The starting design is an antibody Fv directed at a bacterial DUF4926 domain-containing protein.

Target sequence: MSPQEHDGVRLLRPLPQYDLAVGAQGTVVMVYHKPGLPPAYEVEFADDDGLTQALVTLKDEDVEVTWRADT

Starting design: VH: QVQLVQSGAEVKKPGSSVKVSCKASGGTFSSMNISWVRQAPGQGLEYLGYINVKRGFTNYNEKFKGRVTITADKSTSTAYMELSSLRSEDTAVYYCARLNISLLSDRYAFDVWGQGTMVTVSS VL: DVVMTQSPLSLPVTLGQPASISCRSSQSLYPEIESRRLNWFQQRPGQSPRRLIYKLSDRVSGVPDRFSGSGSGTDFTLKISRVEAEDVGVYYCMQYGDALFTFGQGTKLEIK

Co-folded model of the target and the binder:
Amino acid sequence: MSPQEHDGVRLLRPLPQYDLAVGAQGTVVMVYHKPGLPPAYEVEFADDDGLTQALVTLKDEDVEVTWRADT
Amino acid sequence: QVQLVQSGAEVKKPGSSVKVSCKASGGTFSSMNISWVRQAPGQGLEYLGYINVKRGFTNYNEKFKGRVTITADKSTSTAYMELSSLRSEDTAVYYCARLNISLLSDRYAFDVWGQGTMVTVSS
Amino acid sequence: DVVMTQSPLSLPVTLGQPASISCRSSQSLYPEIESRRLNWFQQRPGQSPRRLIYKLSDRVSGVPDRFSGSGSGTDFTLKISRVEAEDVGVYYCMQYGDALFTFGQGTKLEIK
Repeated sequence: MSPQEHDGVRLLRPLPQYDLAVGAQGTVVMVYHKPGLPPAYEVEFADDDGLTQALVTLKDEDVEVTWRADT
Repeated sequence: QVQLVQSGAEVKKPGSSVKVSCKASGGTFSSMNISWVRQAPGQGLEYLGYINVKRGFTNYNEKFKGRVTITADKSTSTAYMELSSLRSEDTAVYYCARLNISLLSDRYAFDVWGQGTMVTVSS
Repeated sequence: DVVMTQSPLSLPVTLGQPASISCRSSQSLYPEIESRRLNWFQQRPGQSPRRLIYKLSDRVSGVPDRFSGSGSGTDFTLKISRVEAEDVGVYYCMQYGDALFTFGQGTKLEIK
């Protein structure tokens, strides 16, 4: 399942520069396509208080969709 | 409203260290990212690094890695920046600033600034 | 690492006239994401910097609507539609990328 804007995702590899472990929950805030490159996802990771911890550009292989709103 | 108040001006000799404090009020300090930015006389702004207070995680500009240390004391709501092996090029005003990195909110990067601390390095 | 380059470095302007400040980044792998991470700061003489524009074009609350930000890819612009005396100071662009915050060299706006 390819990530879409507003999807909940979990991280599939650690990002130690942001203190984020595998399984960290994030929200897709933007999806971007550039010709000749794989899709990129701007993902916001928030702490337990809802304050943004990191805003990271990730690839398909970095995340897994865990939640999507019903239409 | 969050306010950041910094320690007073310092005069240091080359080869020594300086530690600047940044006390936060009016918010939840343990949920803040506190960053440090400097400005040499007549020059532009230069990012040094930040601390995520809740986790104690730090990120440093590679240019300063090995010389800069950023810490936080939750009990006093105070962040610190220490710069070691000082040289004349380190003469600058040092600012702390709250860092916010969110596209989902109307806040983004360096939204609250301290008043600045002048550090002069001279023999 | 991203390098942010501003032009002009010095900008003398007649009161009431428009001003335009350019900022260029050295690289843009994902320009739509990276452009939304662009900020503009103002530093009045003797004061700490303050944020004017975030997310490329959004004004911080309380910033007059004579300030506007725009751009795409690697090229960004801050415009002041009619310069006022209180606008004197240094203007910085800044971009967040890869956990690094990179400021331009600054553009000094002066009244001539």

Residues are numbered sequentially along each chain. Structures here are predicted and outcomes are computed from their interfaces, so nothing is measured.

In CDR-H3, heavy-chain I101, L103 and L104 lie across target strands carrying V29 and L55, while heavy-chain S102 hydrogen-bonds to target E44 and T52. CDR-L1 covers target M30 and Y32, and light-chain R37 forms a salt bridge with target E42. Heavy-chain R55 and F57 join light-chain A99 at the target loop from Q17 to D19. Each step mutates the parent, meaning the best design so far.

## Step 1: heavy-chain S31->M + I101->T

Heavy-chain S31 grazes target D49 and L51, and heavy-chain I101 rests on target L55. In the prediction, the pair appears detrimental to binding, so the parent stays. The variant cannot be placed reliably, leaving no contacts to explain why.

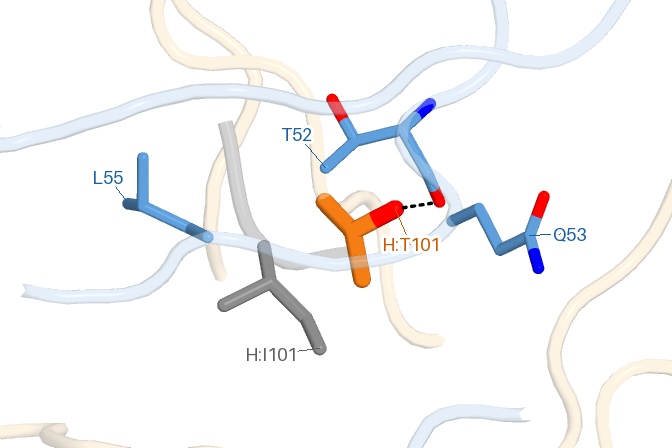
Heavy-chain I101->T near target T52, Q53 and L55, with the old side chain gray, the new one orange and target residues blue. Dashes in these pictures mark polar contacts in a single prediction; the text follows the consensus of the predictions, so the two can differ.

## Step 2: heavy-chain I101->L + light-chain A99->L

The isoleucine contacts target L55, while the alanine touches target Y18 and bonds to it through its own backbone. If these mutations were made, binding would probably be improved, and this becomes the parent. Heavy-chain L101 now meets target T52, while light-chain L99 stays against Y18 without the hydrogen bond. Other contacts also disappear, so the gain has no clear explanation.

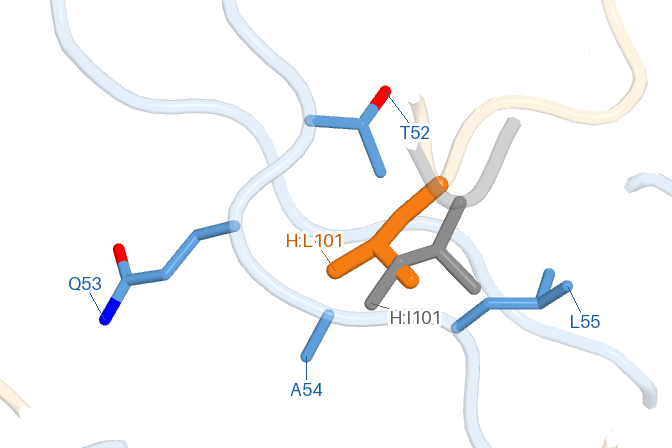
Heavy-chain I101->L beside target T52 to L55.

## Step 3: heavy-chain K54->N + L104->M

Consider replacing a lysine paired with target D49 and a leucine touching target V29 and E44. Relative to the parent, predicted affinity is lowered, and both mutations are dropped. No dependable pose emerges, though losing a positive charge beside an acidic loop may contribute.

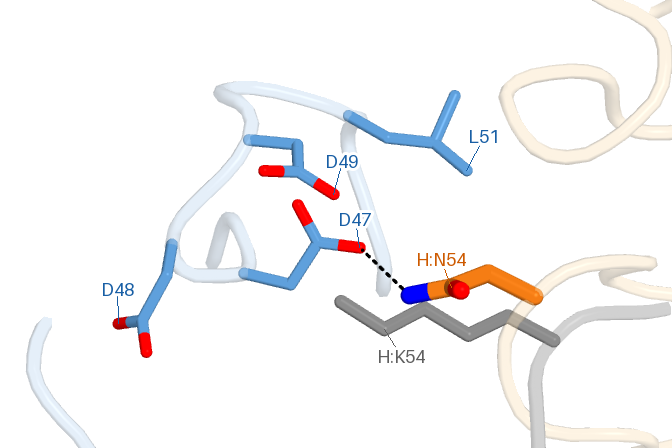
Heavy-chain K54->N beside target D47, D48 and D49.

## Step 4: heavy-chain L101->I + L103->I

Heavy-chain L101 touches target T52, while heavy-chain L103 touches target L55 and bonds through its backbone to target E44. Per the calculation, the pair appears to compromise binding severely and is discarded. The binding mode is uncertain, but branching close to the backbone may suit this loop poorly.

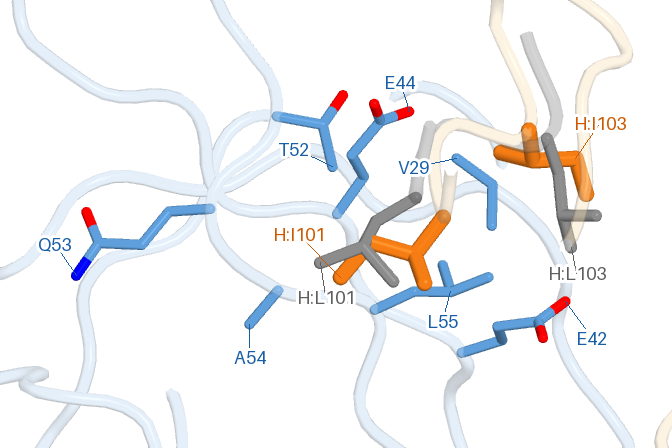
Heavy-chain L101->I + L103->I near target E44, T52 and L55.

## Step 5: heavy-chain S102->R + L103->Y

Both old residues hydrogen-bond to target E44, and the leucine also meets target L55. The change appears highly detrimental to predicted binding, and the parent stands. Without a trustworthy structure, crowding by the larger side chains is only a guess.

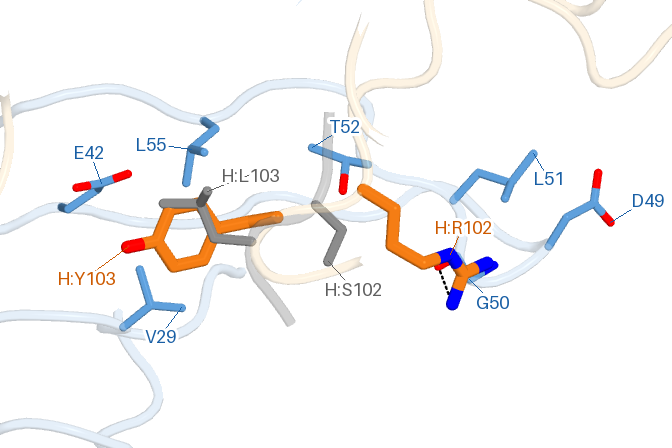
Heavy-chain S102->R + L103->Y near target V29, T52 and L55.

## Step 6: heavy-chain N33->Q + light-chain L99->A

The asparagine scarcely reaches target T52, and the leucine lies against target Y18. With these mutations, binding would be expected to improve, and both carry forward. Heavy-chain Q33 contacts target L51 and bonds to the T52 backbone, plausibly thanks to its extra methylene. Light-chain A99 recovers its backbone bond to target Y18, so either mutation could be responsible.

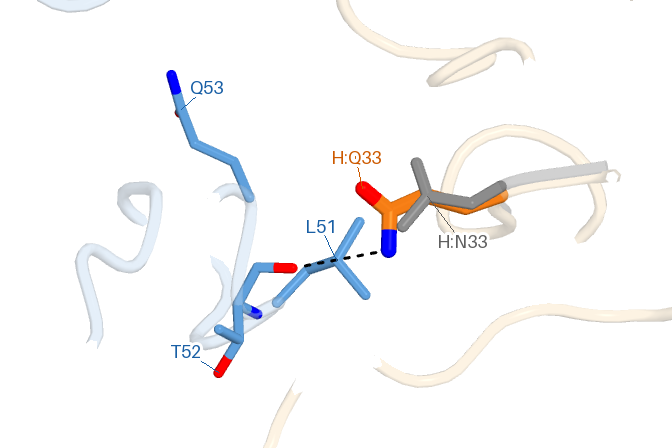
Heavy-chain N33->Q beside target L51, T52 and Q53.

## Step 7: heavy-chain L104->R + A109->G

Here the leucine sits on target V29 and the alanine has no consistent target contact. Relative to the parent, predicted affinity is raised, and the pair is kept. Heavy-chain R104 retains target V29 and adds a salt bridge to E44. Arginine's aliphatic stem and charged tip probably suit these neighbours, although the glycine may also matter.

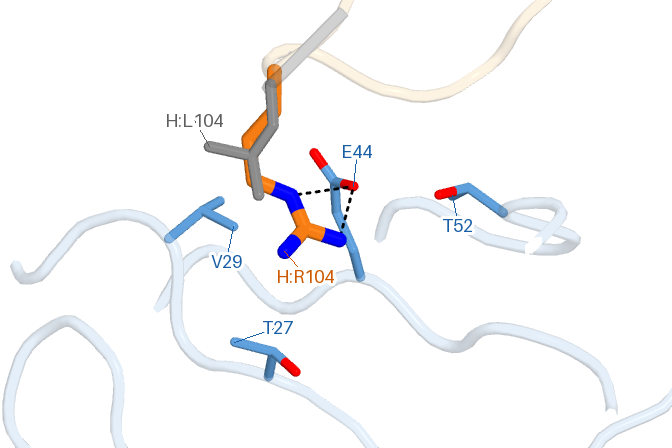
Heavy-chain L104->R near target T27, V29 and E44.

## Step 8: heavy-chain L101->H + light-chain R36->L

The leucine now only brushes target E44 and T52 to L55, while the arginine rests on target M30. In the model, the pair appears to compromise binding greatly and is rejected. Heavy-chain H101 bonds to the target Q53 backbone, and light-chain L36 still meets M30. The cost may lie elsewhere, as heavy-chain Q33 loses target L51 and light-chain Y96 loses target L55.

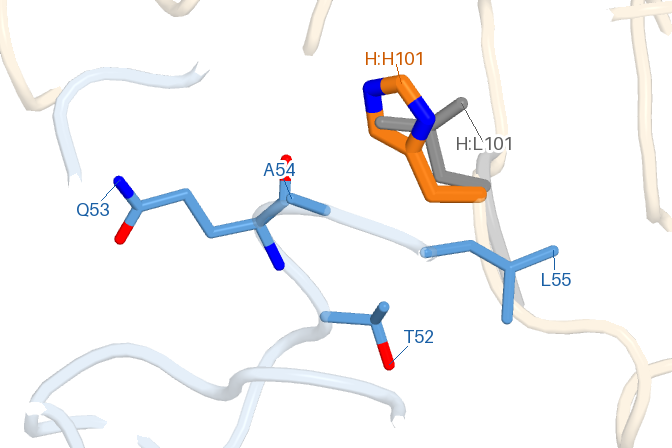
Heavy-chain L101->H beside target T52 to L55.

## Step 9: heavy-chain R55->S + L101->Y

The arginine pairs with target D19 and touches Q53, while the leucine skims the target surface. Together, the mutations appear inconsequential for predicted binding, so the parent remains. The D19 salt bridge goes, but heavy-chain Y101 lies along target T52 to L55 and heavy-chain K54 gains a bridge to target D47. Gains and losses may cancel.

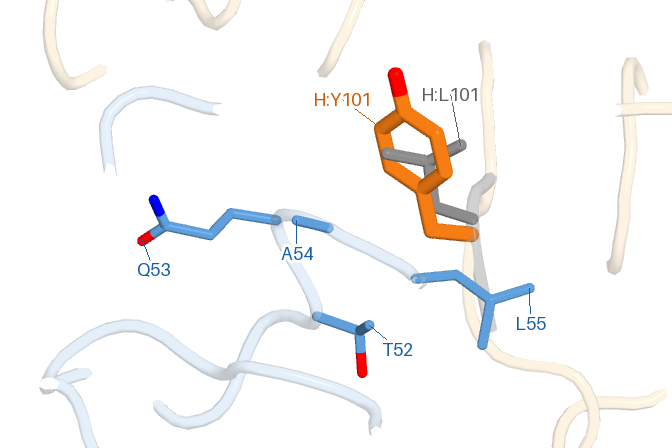
Heavy-chain L101->Y beside target T52 to L55.

## Step 10: heavy-chain R55->N + light-chain Y30->L

The arginine bridges to target D19, and the tyrosine spans target Y32, A40 and T57. If both were replaced, modelled binding would be badly compromised, so neither mutation is kept. Heavy-chain N55 offers D19 only a hydrogen bond, and light-chain L30 retains only A40. Lost charge pairing and reduced packing are both plausible causes.

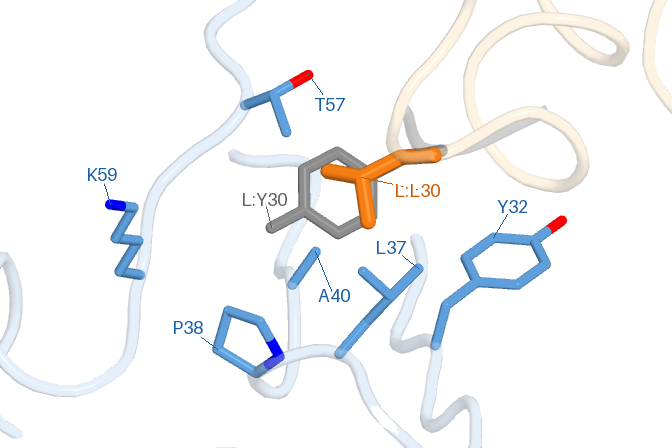
Light-chain Y30->L among target Y32, A40 and T57.

## Step 11: heavy-chain F110->M + light-chain G97->V

Consider two positions with no stable target contact. Relative to the parent, computed affinity is raised, and this variant takes over. Neither new residue engages the target, but light-chain E32 gains a hydrogen bond to target Y32, while heavy-chain L103 leaves target E42. The effect is presumably indirect, perhaps through loop positioning.

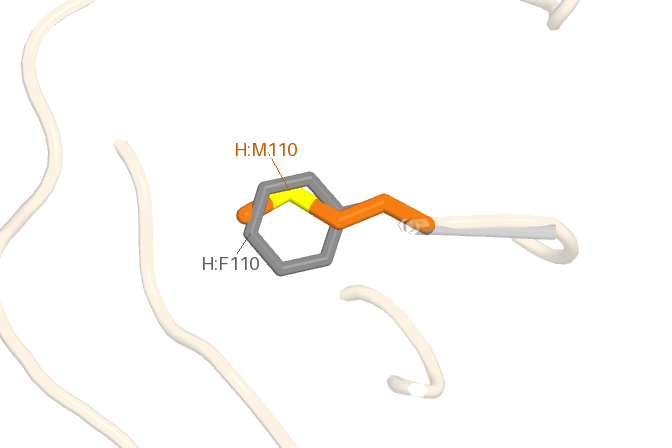
Heavy-chain F110->M, with no target residue near enough to draw.

## Step 12: heavy-chain Q33->S + F57->H

The glutamine engages target L51 and T52, and the phenylalanine covers target Q17 to D19. Per the prediction, the pair appears to compromise binding and is dropped. Heavy-chain H57 stays on that loop and bonds to the Q17 backbone. Heavy-chain S33 seems too short to reach the target, which may explain the decline.

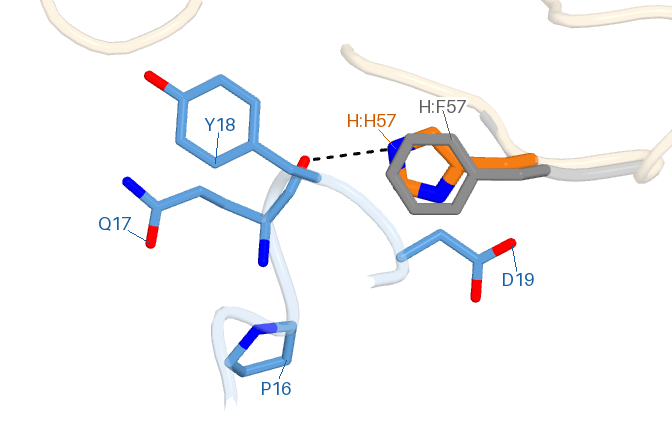
Heavy-chain F57->H beside target P16 to D19.

## Step 13: heavy-chain S102->F + light-chain L29->V

The serine bonds to target E44 and touches T52, while the leucine grazes target Y32 and L37. The pair appears strongly detrimental to modelled binding and is not kept. Heavy-chain F102 meets E44 but cannot replace the hydroxyl's bond, a likely penalty. Light-chain V29 remains peripheral.

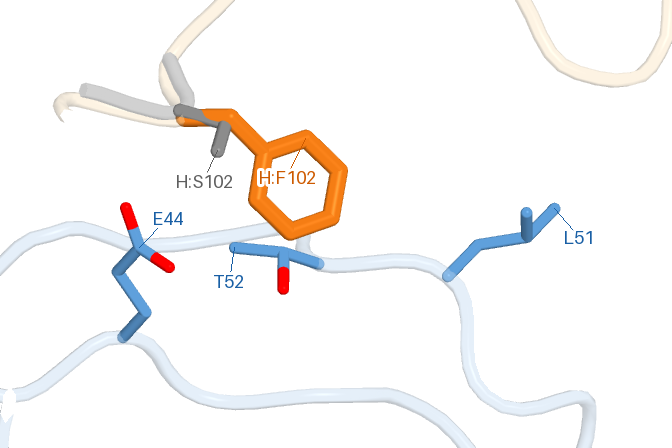
Heavy-chain S102->F near target E44, L51 and T52.

## Step 14: heavy-chain L101->Y + light-chain Y96->W

The leucine lightly touches target T52 to L55, and the tyrosine leans on target L55. Were these mutations made, binding would be expected to suffer greatly, so the parent stays. Both new rings contact the target, but heavy-chain S102 and L103 lose their bonds to target E44. The added bulk may displace CDR-H3.

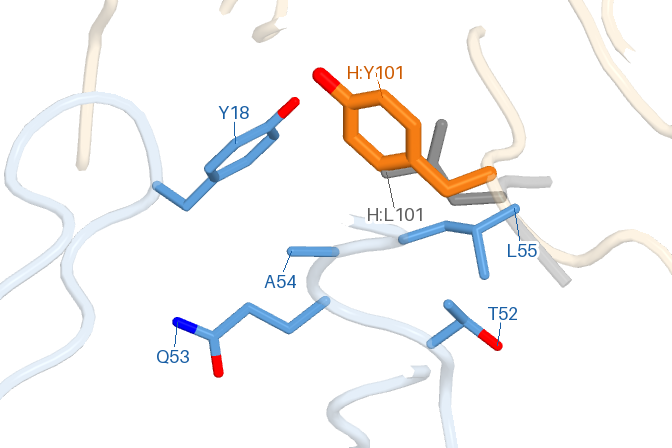
Heavy-chain L101->Y near target Y18, T52 and A54.

## Step 15: heavy-chain S102->H + light-chain A99->L

Take the serine bonded to target E44 and the alanine bonded to target Y18. On replacing them, predicted affinity is sharply lowered, and the variant is discarded. Heavy-chain H102 still bonds to E44, so that bond alone seems insufficient. Light-chain L99 lacks the backbone bond to Y18 and heavy-chain R104 leaves target V29, either of which could contribute.

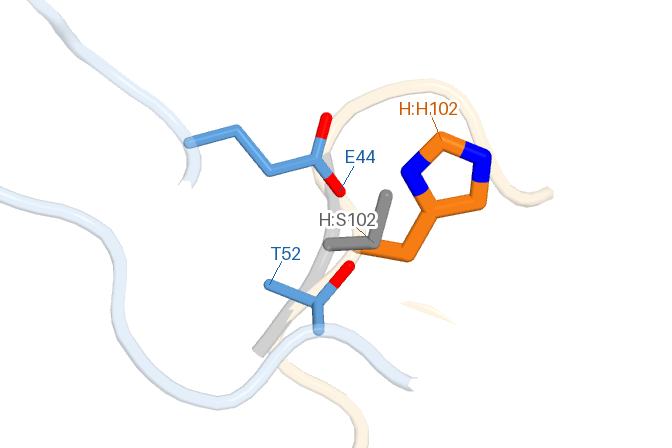
Heavy-chain S102->H beside target E44 and T52.

## Step 16: heavy-chain S102->Y + light-chain Y96->L

The serine engages target E44 and T52, and the tyrosine meets target L55. By the calculation, the pair appears to compromise binding heavily and is rejected. Heavy-chain Y102 bonds through its backbone to T52, but neither it nor heavy-chain L103 bonds to E44. Light-chain L96 loses steady contact, so both sites may be involved.

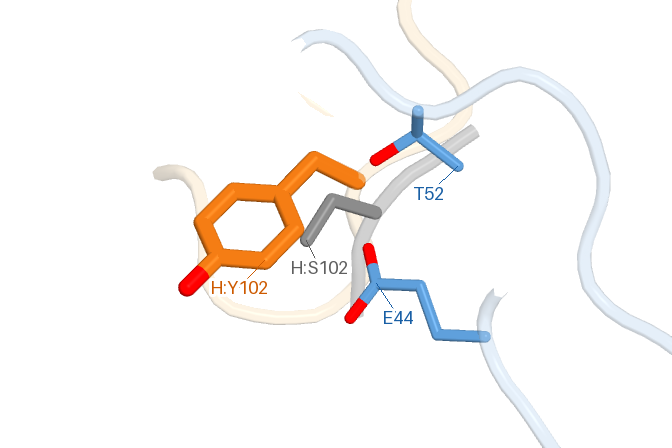
Heavy-chain S102->Y beside target E44 and T52.

## Step 17: heavy-chain L101->I + R104->S

The leucine brushes target T52 to L55, while the arginine covers target V29 and pairs with E44. The change appears very detrimental to predicted binding, and the parent stands. Heavy-chain I101 contacts target A54, but heavy-chain S104 hardly reaches E44. The lost arginine contacts are a likely cause, though the isoleucine cannot be excluded.

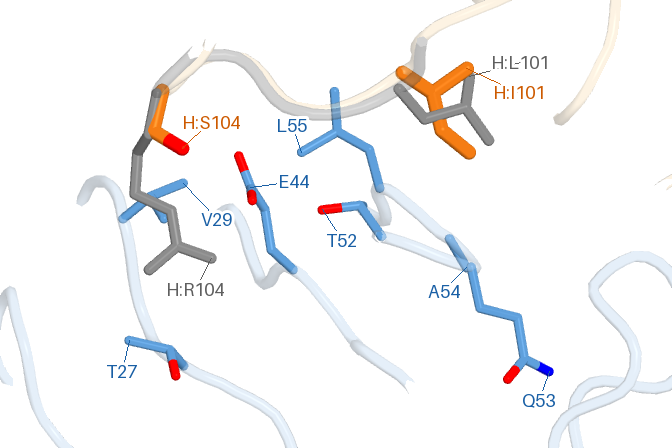
Heavy-chain L101->I + R104->S near target V29, E44 and A54.

## Step 18: heavy-chain S102->T + light-chain Y96->T

Again the serine bonds to target E44 and the tyrosine rests on target L55. If both became threonine, computed binding would be severely compromised, so neither is kept. Heavy-chain T102 bonds to target T52 instead, heavy-chain L103 also loses E44, and light-chain T96 makes no lasting contact. Even an added methyl may disturb the loop, but the missing ring could equally be responsible.

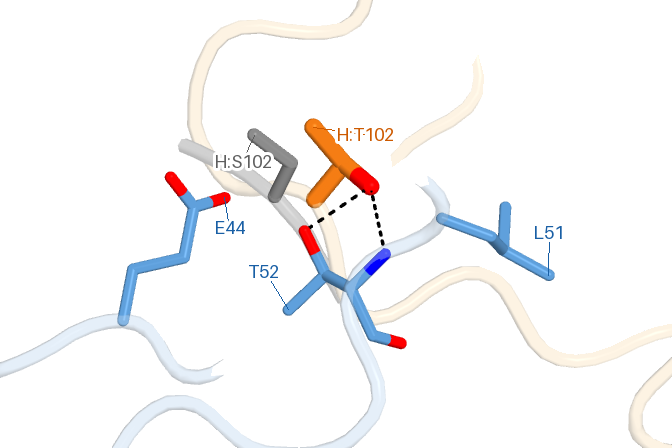
Heavy-chain S102->T near target E44, L51 and T52.

## The resulting design

The best design comes from step 11. It carries heavy-chain N33->Q + I101->L + L104->R + A109->G + F110->M and light-chain G97->V. Its interface is modelled with confidence, and it is predicted to bind far better than the start.

Final design: VH: QVQLVQSGAEVKKPGSSVKVSCKASGGTFSSMQISWVRQAPGQGLEYLGYINVKRGFTNYNEKFKGRVTITADKSTSTAYMELSSLRSEDTAVYYCARLNLSLRSDRYGMDVWGQGTMVTVSS VL: DVVMTQSPLSLPVTLGQPASISCRSSQSLYPEIESRRLNWFQQRPGQSPRRLIYKLSDRVSGVPDRFSGSGSGTDFTLKISRVEAEDVGVYYCMQYVDALFTFGQGTKLEIK

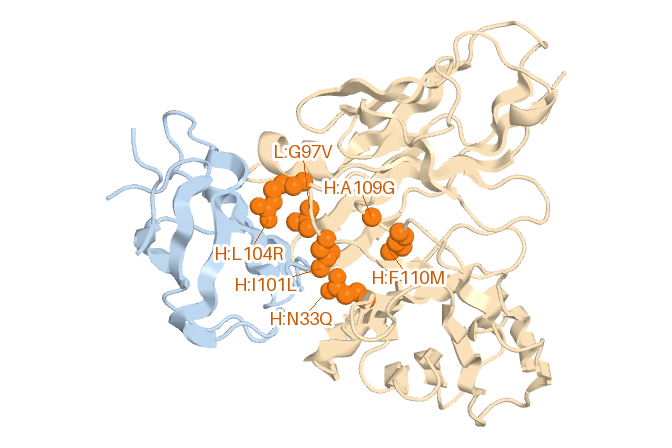
The final complex, with the target pale blue, the binder pale orange and side chains that differ from the start as orange spheres.

## What the target wants

The predictions favor a CDR-H3 arranged around target E44, with a small hydroxyl at heavy-chain 102, a backbone bond from leucine at 103, and arginine at 104 reaching both V29 and E44. Positive charges at heavy-chain 54 and 55 and light-chain 37 complement target D48 and D49, D19, and E42 respectively, while heavy-chain Q33 reaches target L51 and T52.

They also favor aromatic packing by light-chain Y30 at target Y32, light-chain Y96 at target L55 and heavy-chain F57 at target Y18, where light-chain A99 adds a backbone bond. Leucine suits heavy-chain 101, where tyrosine's outcome varies with context.

Because mutations come in pairs, these assignments remain inferences. Within that limit, the predictions argue against enlarging heavy-chain S102, replacing heavy-chain L103 or the light-chain tyrosines at 30 and 96, and shortening heavy-chain Q33, K54 or R104.